Biochemist: The target is peptidyl-tRNA hydrolase from an unclassified Nitrososphaerota archaeon: MYSLLKKRRARKAGGQGGEGPAGEGSAHDTVKQGRAGFCPKCYTDVELAHGPGGEGDTGHCPKCDTDIADLPRGTPVKQAIVVRTDLEMGKGKIAAQVGHACVMGAMRVREARPEWFEAWRPSQAKVVLRAGGLEEIEGIRRAAAEAGAPWDMVSDAGLTQLEPGTVTCIAVGPAPDELVDRVTGGLRLL

The starting minibinder is: WEDIFNIATFLLEAILDLAEKEGLNPGDASRGFDAMMSQFDDEDFEELIEEFDEGNLEDFAREAFEYALDEMRERLRRRRRRRQ

Structural biologist: Every structure and effect we discuss is a model's prediction, plausible but untested by experiment.

Biochemist: The first step mutates the binder with I4V, D41Q, D44A and N56P. I4 rests on target K91, while D41 forms a salt bridge with target K6 and D44 packs against it. True or false: the variant is predicted to outperform the starting design, our parent.

Structural biologist: False, they tie, so the parent stays. The pose shifts, V4 only grazes target A95, and the K6 contacts go, suggesting that they are dispensable.

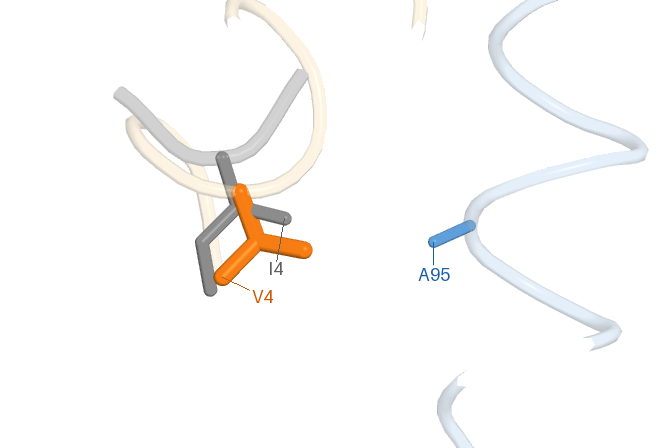
I4V near target A95, with the old side chain gray, the new one orange and target residues blue. Throughout, dashed lines are the polar contacts of just the one model drawn; some don't hold up in repeat predictions, and the text doesn't count them.

Biochemist: Next come E13L, F40M, E51G and E54F. Binder E13 brushes target V103 and Q124, and F40 lies against target S3 and L5. Is the variant predicted to bind less well than the parent?

Structural biologist: Yes, the model predicts weaker binding. L13 settles on target V103, but the binder moves and its D42 loses a salt bridge to target K91. Glycine at 51 may also destabilize the binder's third helix.

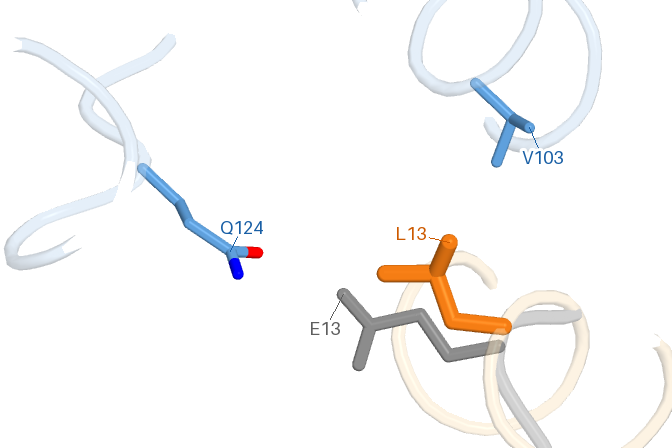
E13L with target V103 and Q124.

Biochemist: Take R31A, M37L, S38T and D70E. Binder R31 contacts target L159, M37 contacts A96, and S38 skims G92 and K93. Is this neutral for binding?

Structural biologist: Yes, it is predicted to be neutral. On the target, A31 still reaches L159, L37 covers A95 and A96, and T38 meets T160. The similar side chains at 37 and 38 probably do much the same job.

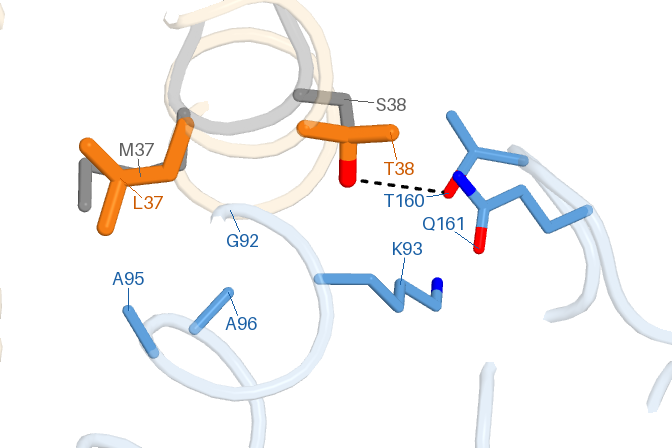
M37L and S38T with target G92, K93, A95, A96 and T160.

Biochemist: Would E2W, L12M, S38A and L48M tighten or loosen the grip? Binder L12 sits against target G99, H100 and V103, while S38 and L48 make only glancing contact.

Structural biologist: Loosen it, the model predicts, and no reliable pose emerges. Methionine may fit L12's site poorly, but I can't separate the mutations.

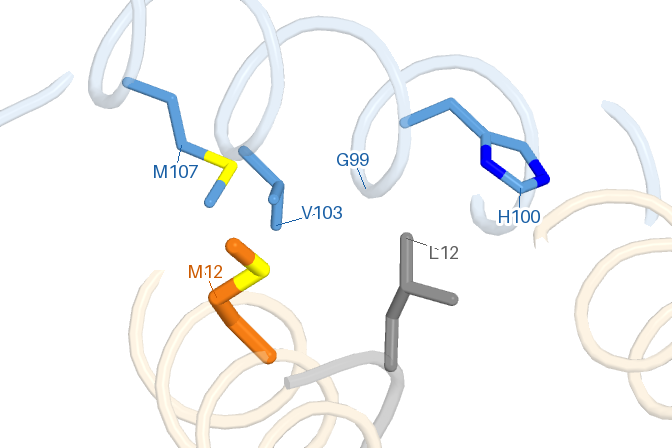
L12M placed on the parent's pose, near target G99, H100 and V103.

Biochemist: Now T9S, L16Q, E47R and E54A. Binder T9 touches target C102, L16 grazes V103, and E47 pairs with R9. Are these expected to raise or lower binding?

Structural biologist: Lower it, most likely. S9 still meets target C102 in a shifted pose, but the salt bridge is gone. Reversing the charge near target R9 could be costly, as could losing nonpolar surface from the first helix.

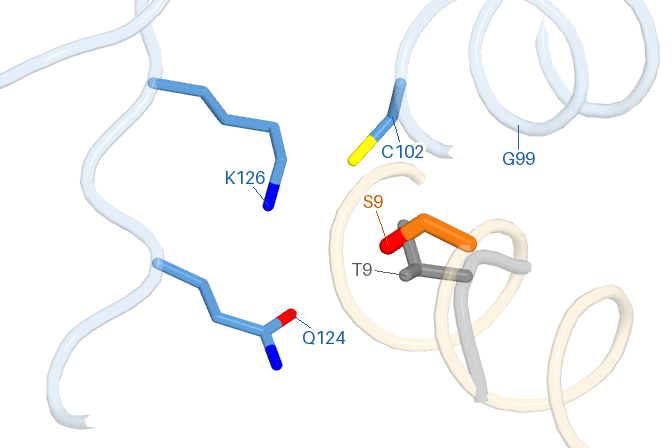
T9S with target G99, C102, Q124 and K126.

Biochemist: Assume we introduce A8W, L12T, E13L and S38Q. Binder A8 lies against target A95, a helical turn from L12's site at G99, H100 and V103. Is binding predicted to drop?

Structural biologist: Yes, sharply, and the model can't place the binder with confidence. Tryptophan probably overfills the space alanine occupies, and threonine brings a hydroxyl to a largely nonpolar patch.

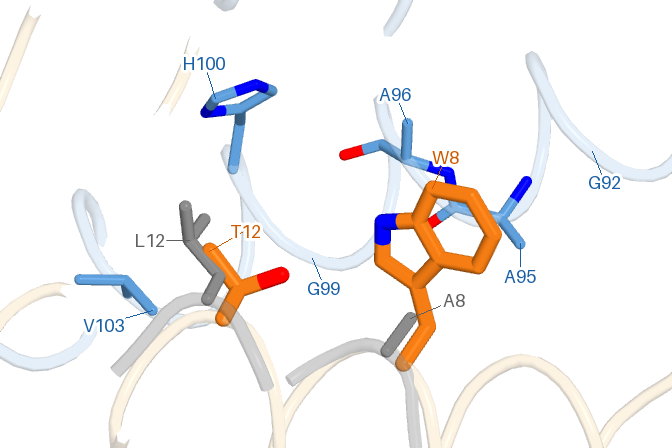
A8W and L12T placed on the parent's pose, near target A95, G99, H100 and V103.

Biochemist: Consider N6S, L12V, E13Q and E54D. Binder N6 just reaches target K126, and L12 and E13 both adjoin V103. True or false: the variant is expected to beat the parent.

Structural biologist: False, they come out level. The pose moves, but V12 keeps leucine's partners and Q13 leans on target V103. Valine is shaped like threonine, which hints that position 12 tolerates shrinking better than polarity.

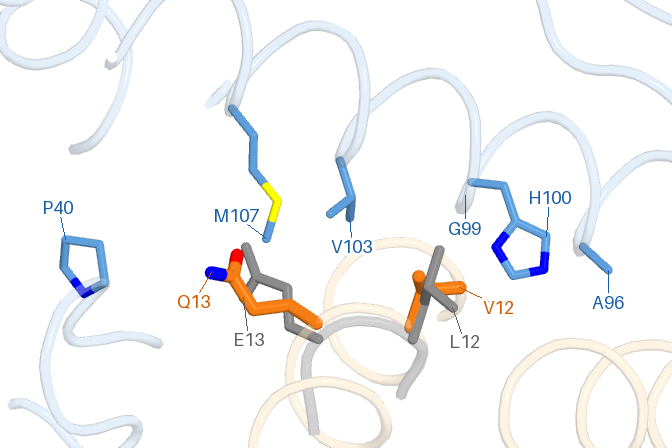
L12V and E13Q with target G99, H100 and V103.

Biochemist: What about T9I, F10N, E13L and F33H? Binder T9 meets target C102, E13 brushes V103 and Q124, F33 rests on A96, and F10 has no lasting contact. Is the variant expected to bind less well than the parent?

Structural biologist: No, better binding is predicted, and this becomes the parent. On the target, I9 spans C102 and K126, L13 packs against V103, and H33 keeps A96 while hydrogen bonding to H100. Binder S30 also gains a backbone hydrogen bond to that histidine. Extra nonpolar packing and polar pairing plausibly work together, though E13L also appears in losing variants.

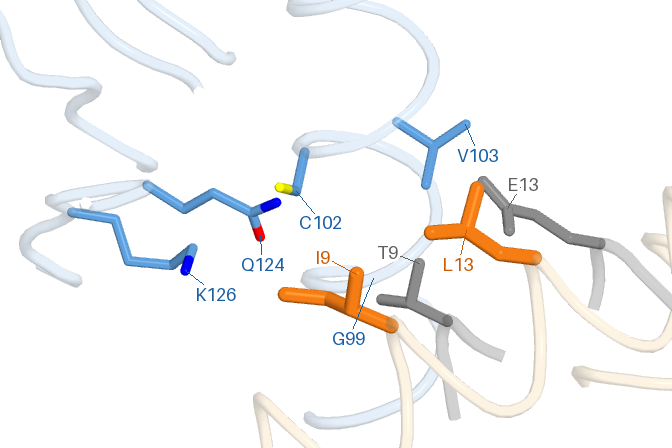
T9I and E13L with target C102, V103, Q124 and K126.

Biochemist: Then I9Q, L12T, K21I and E47F. Binder I9 covers target C102 and K126, L12 covers H100 and V103, and E47 pairs with R9. Is that neutral?

Structural biologist: No, it's predicted to be very detrimental, with no dependable pose. Polar groups at 9 and 12 likely spoil the first helix's hydrophobic face, and phenylalanine can't form E47's salt bridge.

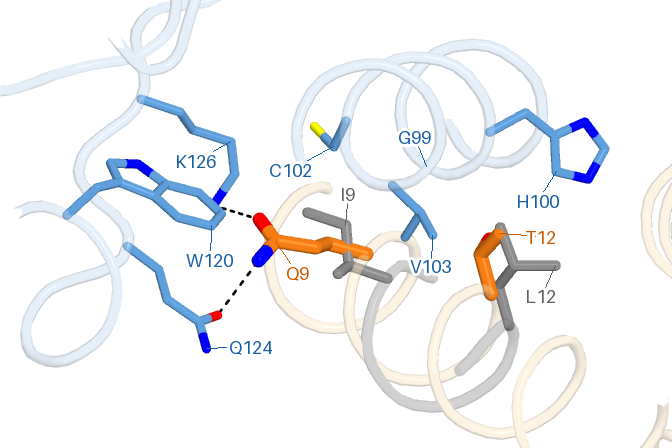
I9Q and L12T with target H100, C102, V103 and K126.

Biochemist: Would Q39L, D42G, F45W and R79K tighten or loosen the grip? Binder Q39 touches target M1, D42 pairs with K91, and F45 lies over K91 and G92.

Structural biologist: Loosen it greatly, by prediction, leaving the pose uncertain. Glycine removes the charge partner of target K91, and tryptophan may not fit where phenylalanine does.

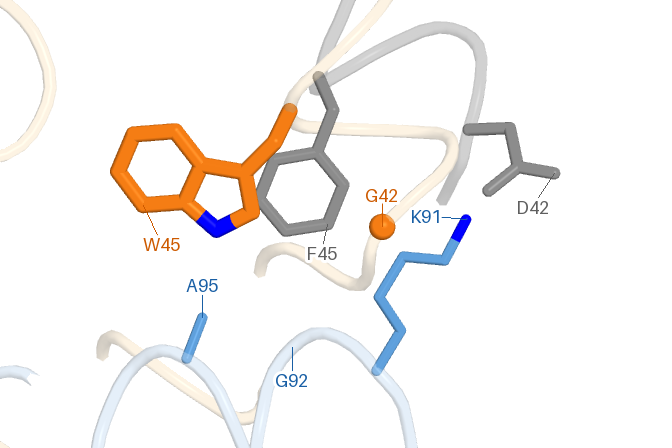
F45W and D42G placed on the parent's pose, near target K91, G92 and A95.

Biochemist: Try K21L, S30T, F45L and R62H. Binder K21 and R62 graze the target, S30 has its backbone hydrogen bond to target H100, and F45 covers K91 and G92. Does expected binding rise or fall?

Structural biologist: It likely falls a long way, again without a trustworthy pose. Leucine may not replace the flat ring at 45, and branched threonine may disturb the helix at 30.

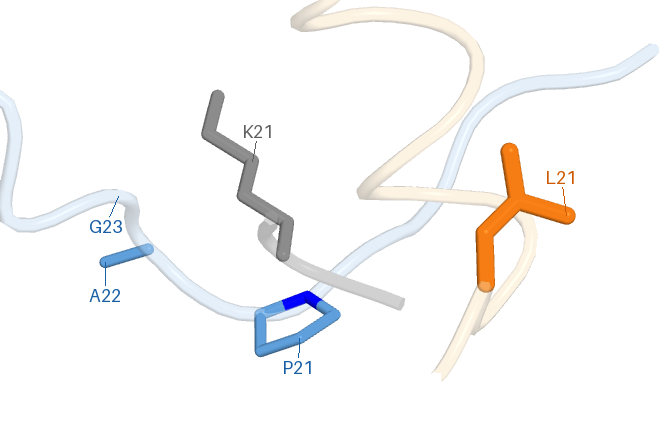
K21L placed on the parent's pose, near target P21, A22 and G23.

Biochemist: Suppose we make I4Y, K21S, D42Y and F45Q. Binder I4, D42 and F45 all converge on target K91. Is binding predicted to drop?

Structural biologist: Yes, it is. The binder shifts, and although Y4 still packs against target K91, Y42 loses contact and Q45 hardly reaches it. That lysine seems to want an acid at its tip and a nonpolar surface along its stem.

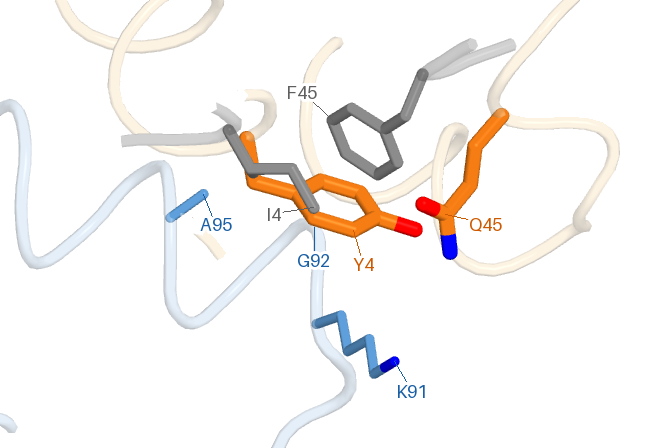
I4Y and F45Q with target K91, G92 and A95.

Biochemist: Now A8Q, L13E, R31I and L76F. Binder A8 faces target A95, L13 faces V103, and R31 lies along A157 and L159. True or false: this is predicted to outperform the parent.

Structural biologist: False, it falls far short and has no convincing pose. Glutamine, like tryptophan, may be too large for position 8, and glutamate puts a charge back beside target V103.

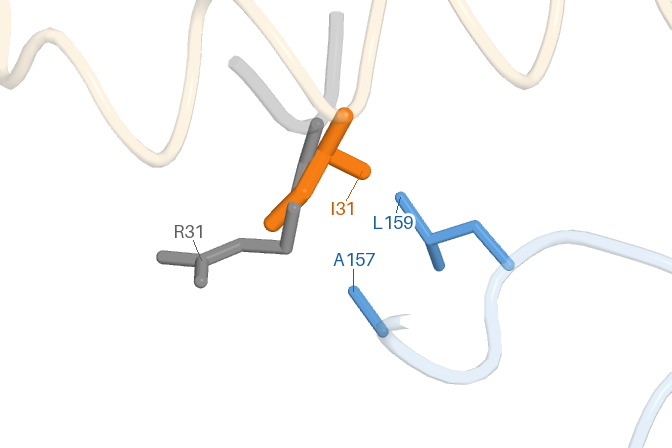
R31I with target A157 and L159.

Biochemist: Next are S30M, L48R, A64V and Y67R. Binder S30 hydrogen bonds to target H100, L48 contacts L5, and Y67 and, lightly, A64 touch L4. Is the variant predicted to bind less well than the parent?

Structural biologist: No, comparable binding is predicted, so the parent stays. M30 keeps the backbone bond and adds packing on target H100 and M104. The other mutated residues lose contact, and in the shifted pose binder L13 leaves target V103. Gains and losses may cancel.

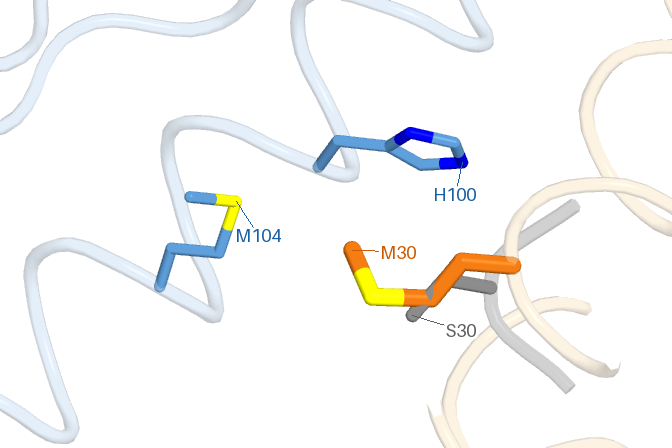
S30M with target H100 and M104.

Biochemist: Is the set S38K, Q39M, E63D and A64I neutral? Binder S38 skims target G92, K93, T160 and Q161, Q39 touches M1, E63 pairs with R8, and A64 grazes L4.

Structural biologist: No, the prediction is strongly detrimental, with no well-defined pose. K38 could repel target K93, and the shorter D63 might not reach target R8, but both are guesses.

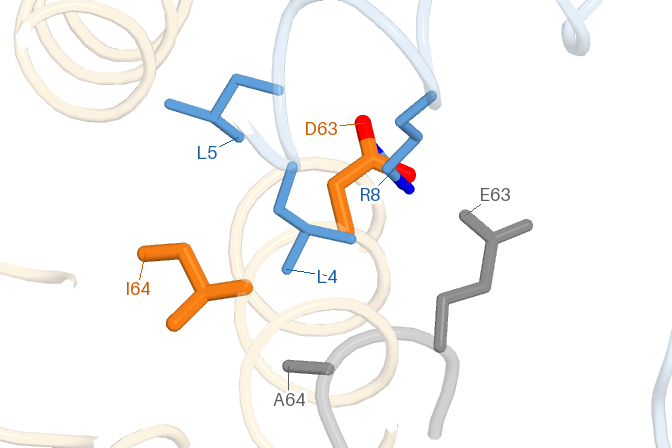
E63D and A64I placed on the parent's pose, near target L4, L5 and R8.

Biochemist: Would A14L, S30M, M37V and D53R tighten or loosen the grip? Binder S30 bonds to target H100 and M37 rests on A96, while A14 and D53 have no regular partner.

Structural biologist: Tighten it, the model predicts, giving a new parent. In an adjusted pose, M30 again adds packing on target H100 and M104, V37 covers A95 and A96, and binder F45 also reaches A95. Fuller coverage of this target helix may explain the gain, though L14 and R53 could contribute indirectly.

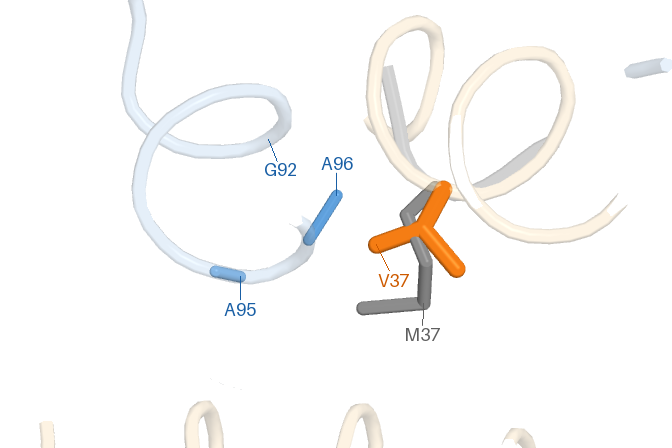
M37V with target G92, A95 and A96.

Biochemist: Take H33F, E51A, N56D and D59E. Of these binder residues only H33 holds the target, packing on A96 and hydrogen bonding to H100. Is binding expected to go up or down?

Structural biologist: Far down, most likely. F33 packs against both residues but cannot make the hydrogen bond. That loss is the leading suspect, although the other mutations aren't ruled out.

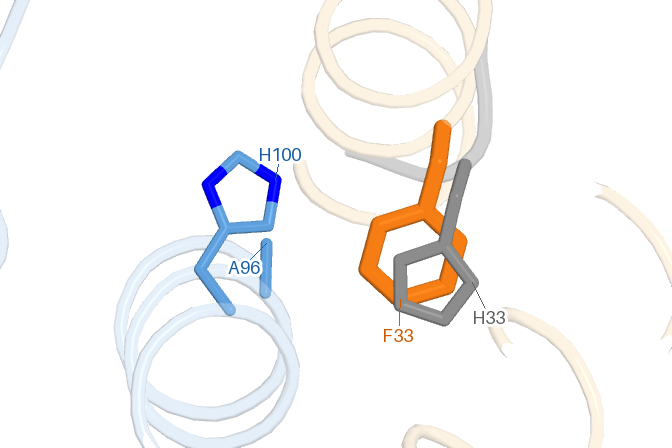
H33F with target A96 and H100.

Biochemist: Which design is best overall?

Structural biologist: The current parent, which carries T9I, F10N, E13L, A14L, S30M, F33H, M37V and D53R. It has a confidently modelled interface and is predicted to bind far better than the start: WEDIFNIAINLLLLILDLAEKEGLNPGDAMRGHDAMVSQFDDEDFEELIEEFREGNLEDFAREAFEYALDEMRERLRRRRRRRQ

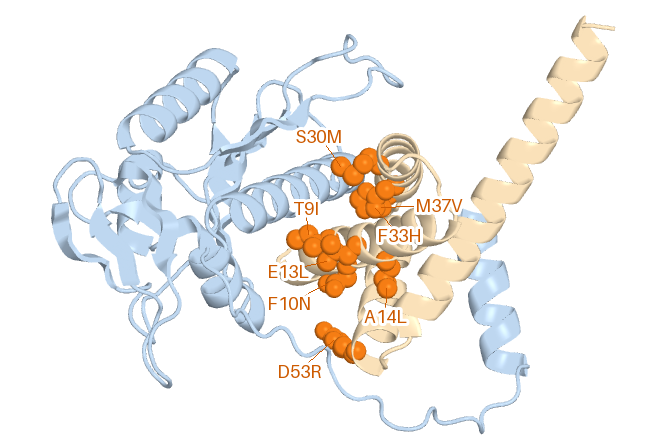
The final complex, with the target pale blue, the binder pale orange and side chains that differ from the start as orange spheres.

Biochemist: So what does this target want from a binder?

Structural biologist: The predictions favor nonpolar coverage of the target helix from K91 to M104, with a few polar anchors. On the binder's first helix, that means F5 against target I94, A95, V98 and V128, a small alanine at 8, and aliphatic side chains at 9, 12 and 13 around target C102 and V103. On the second, it means methionine at 30 and a hydrogen-bonding histidine at 33 for target H100, plus a hydrophobic residue at 37 over target A95 and A96. Binder D42 and F45 supply an acid and an aromatic ring for target K91.

Because the mutations come in groups, each assignment is an inference. The predictions argue against bulk at binder position 8, threonine at 12, lysine at 38, and replacing H33, D42 or F45. Contacts with the target's N-terminal segment appear more negotiable.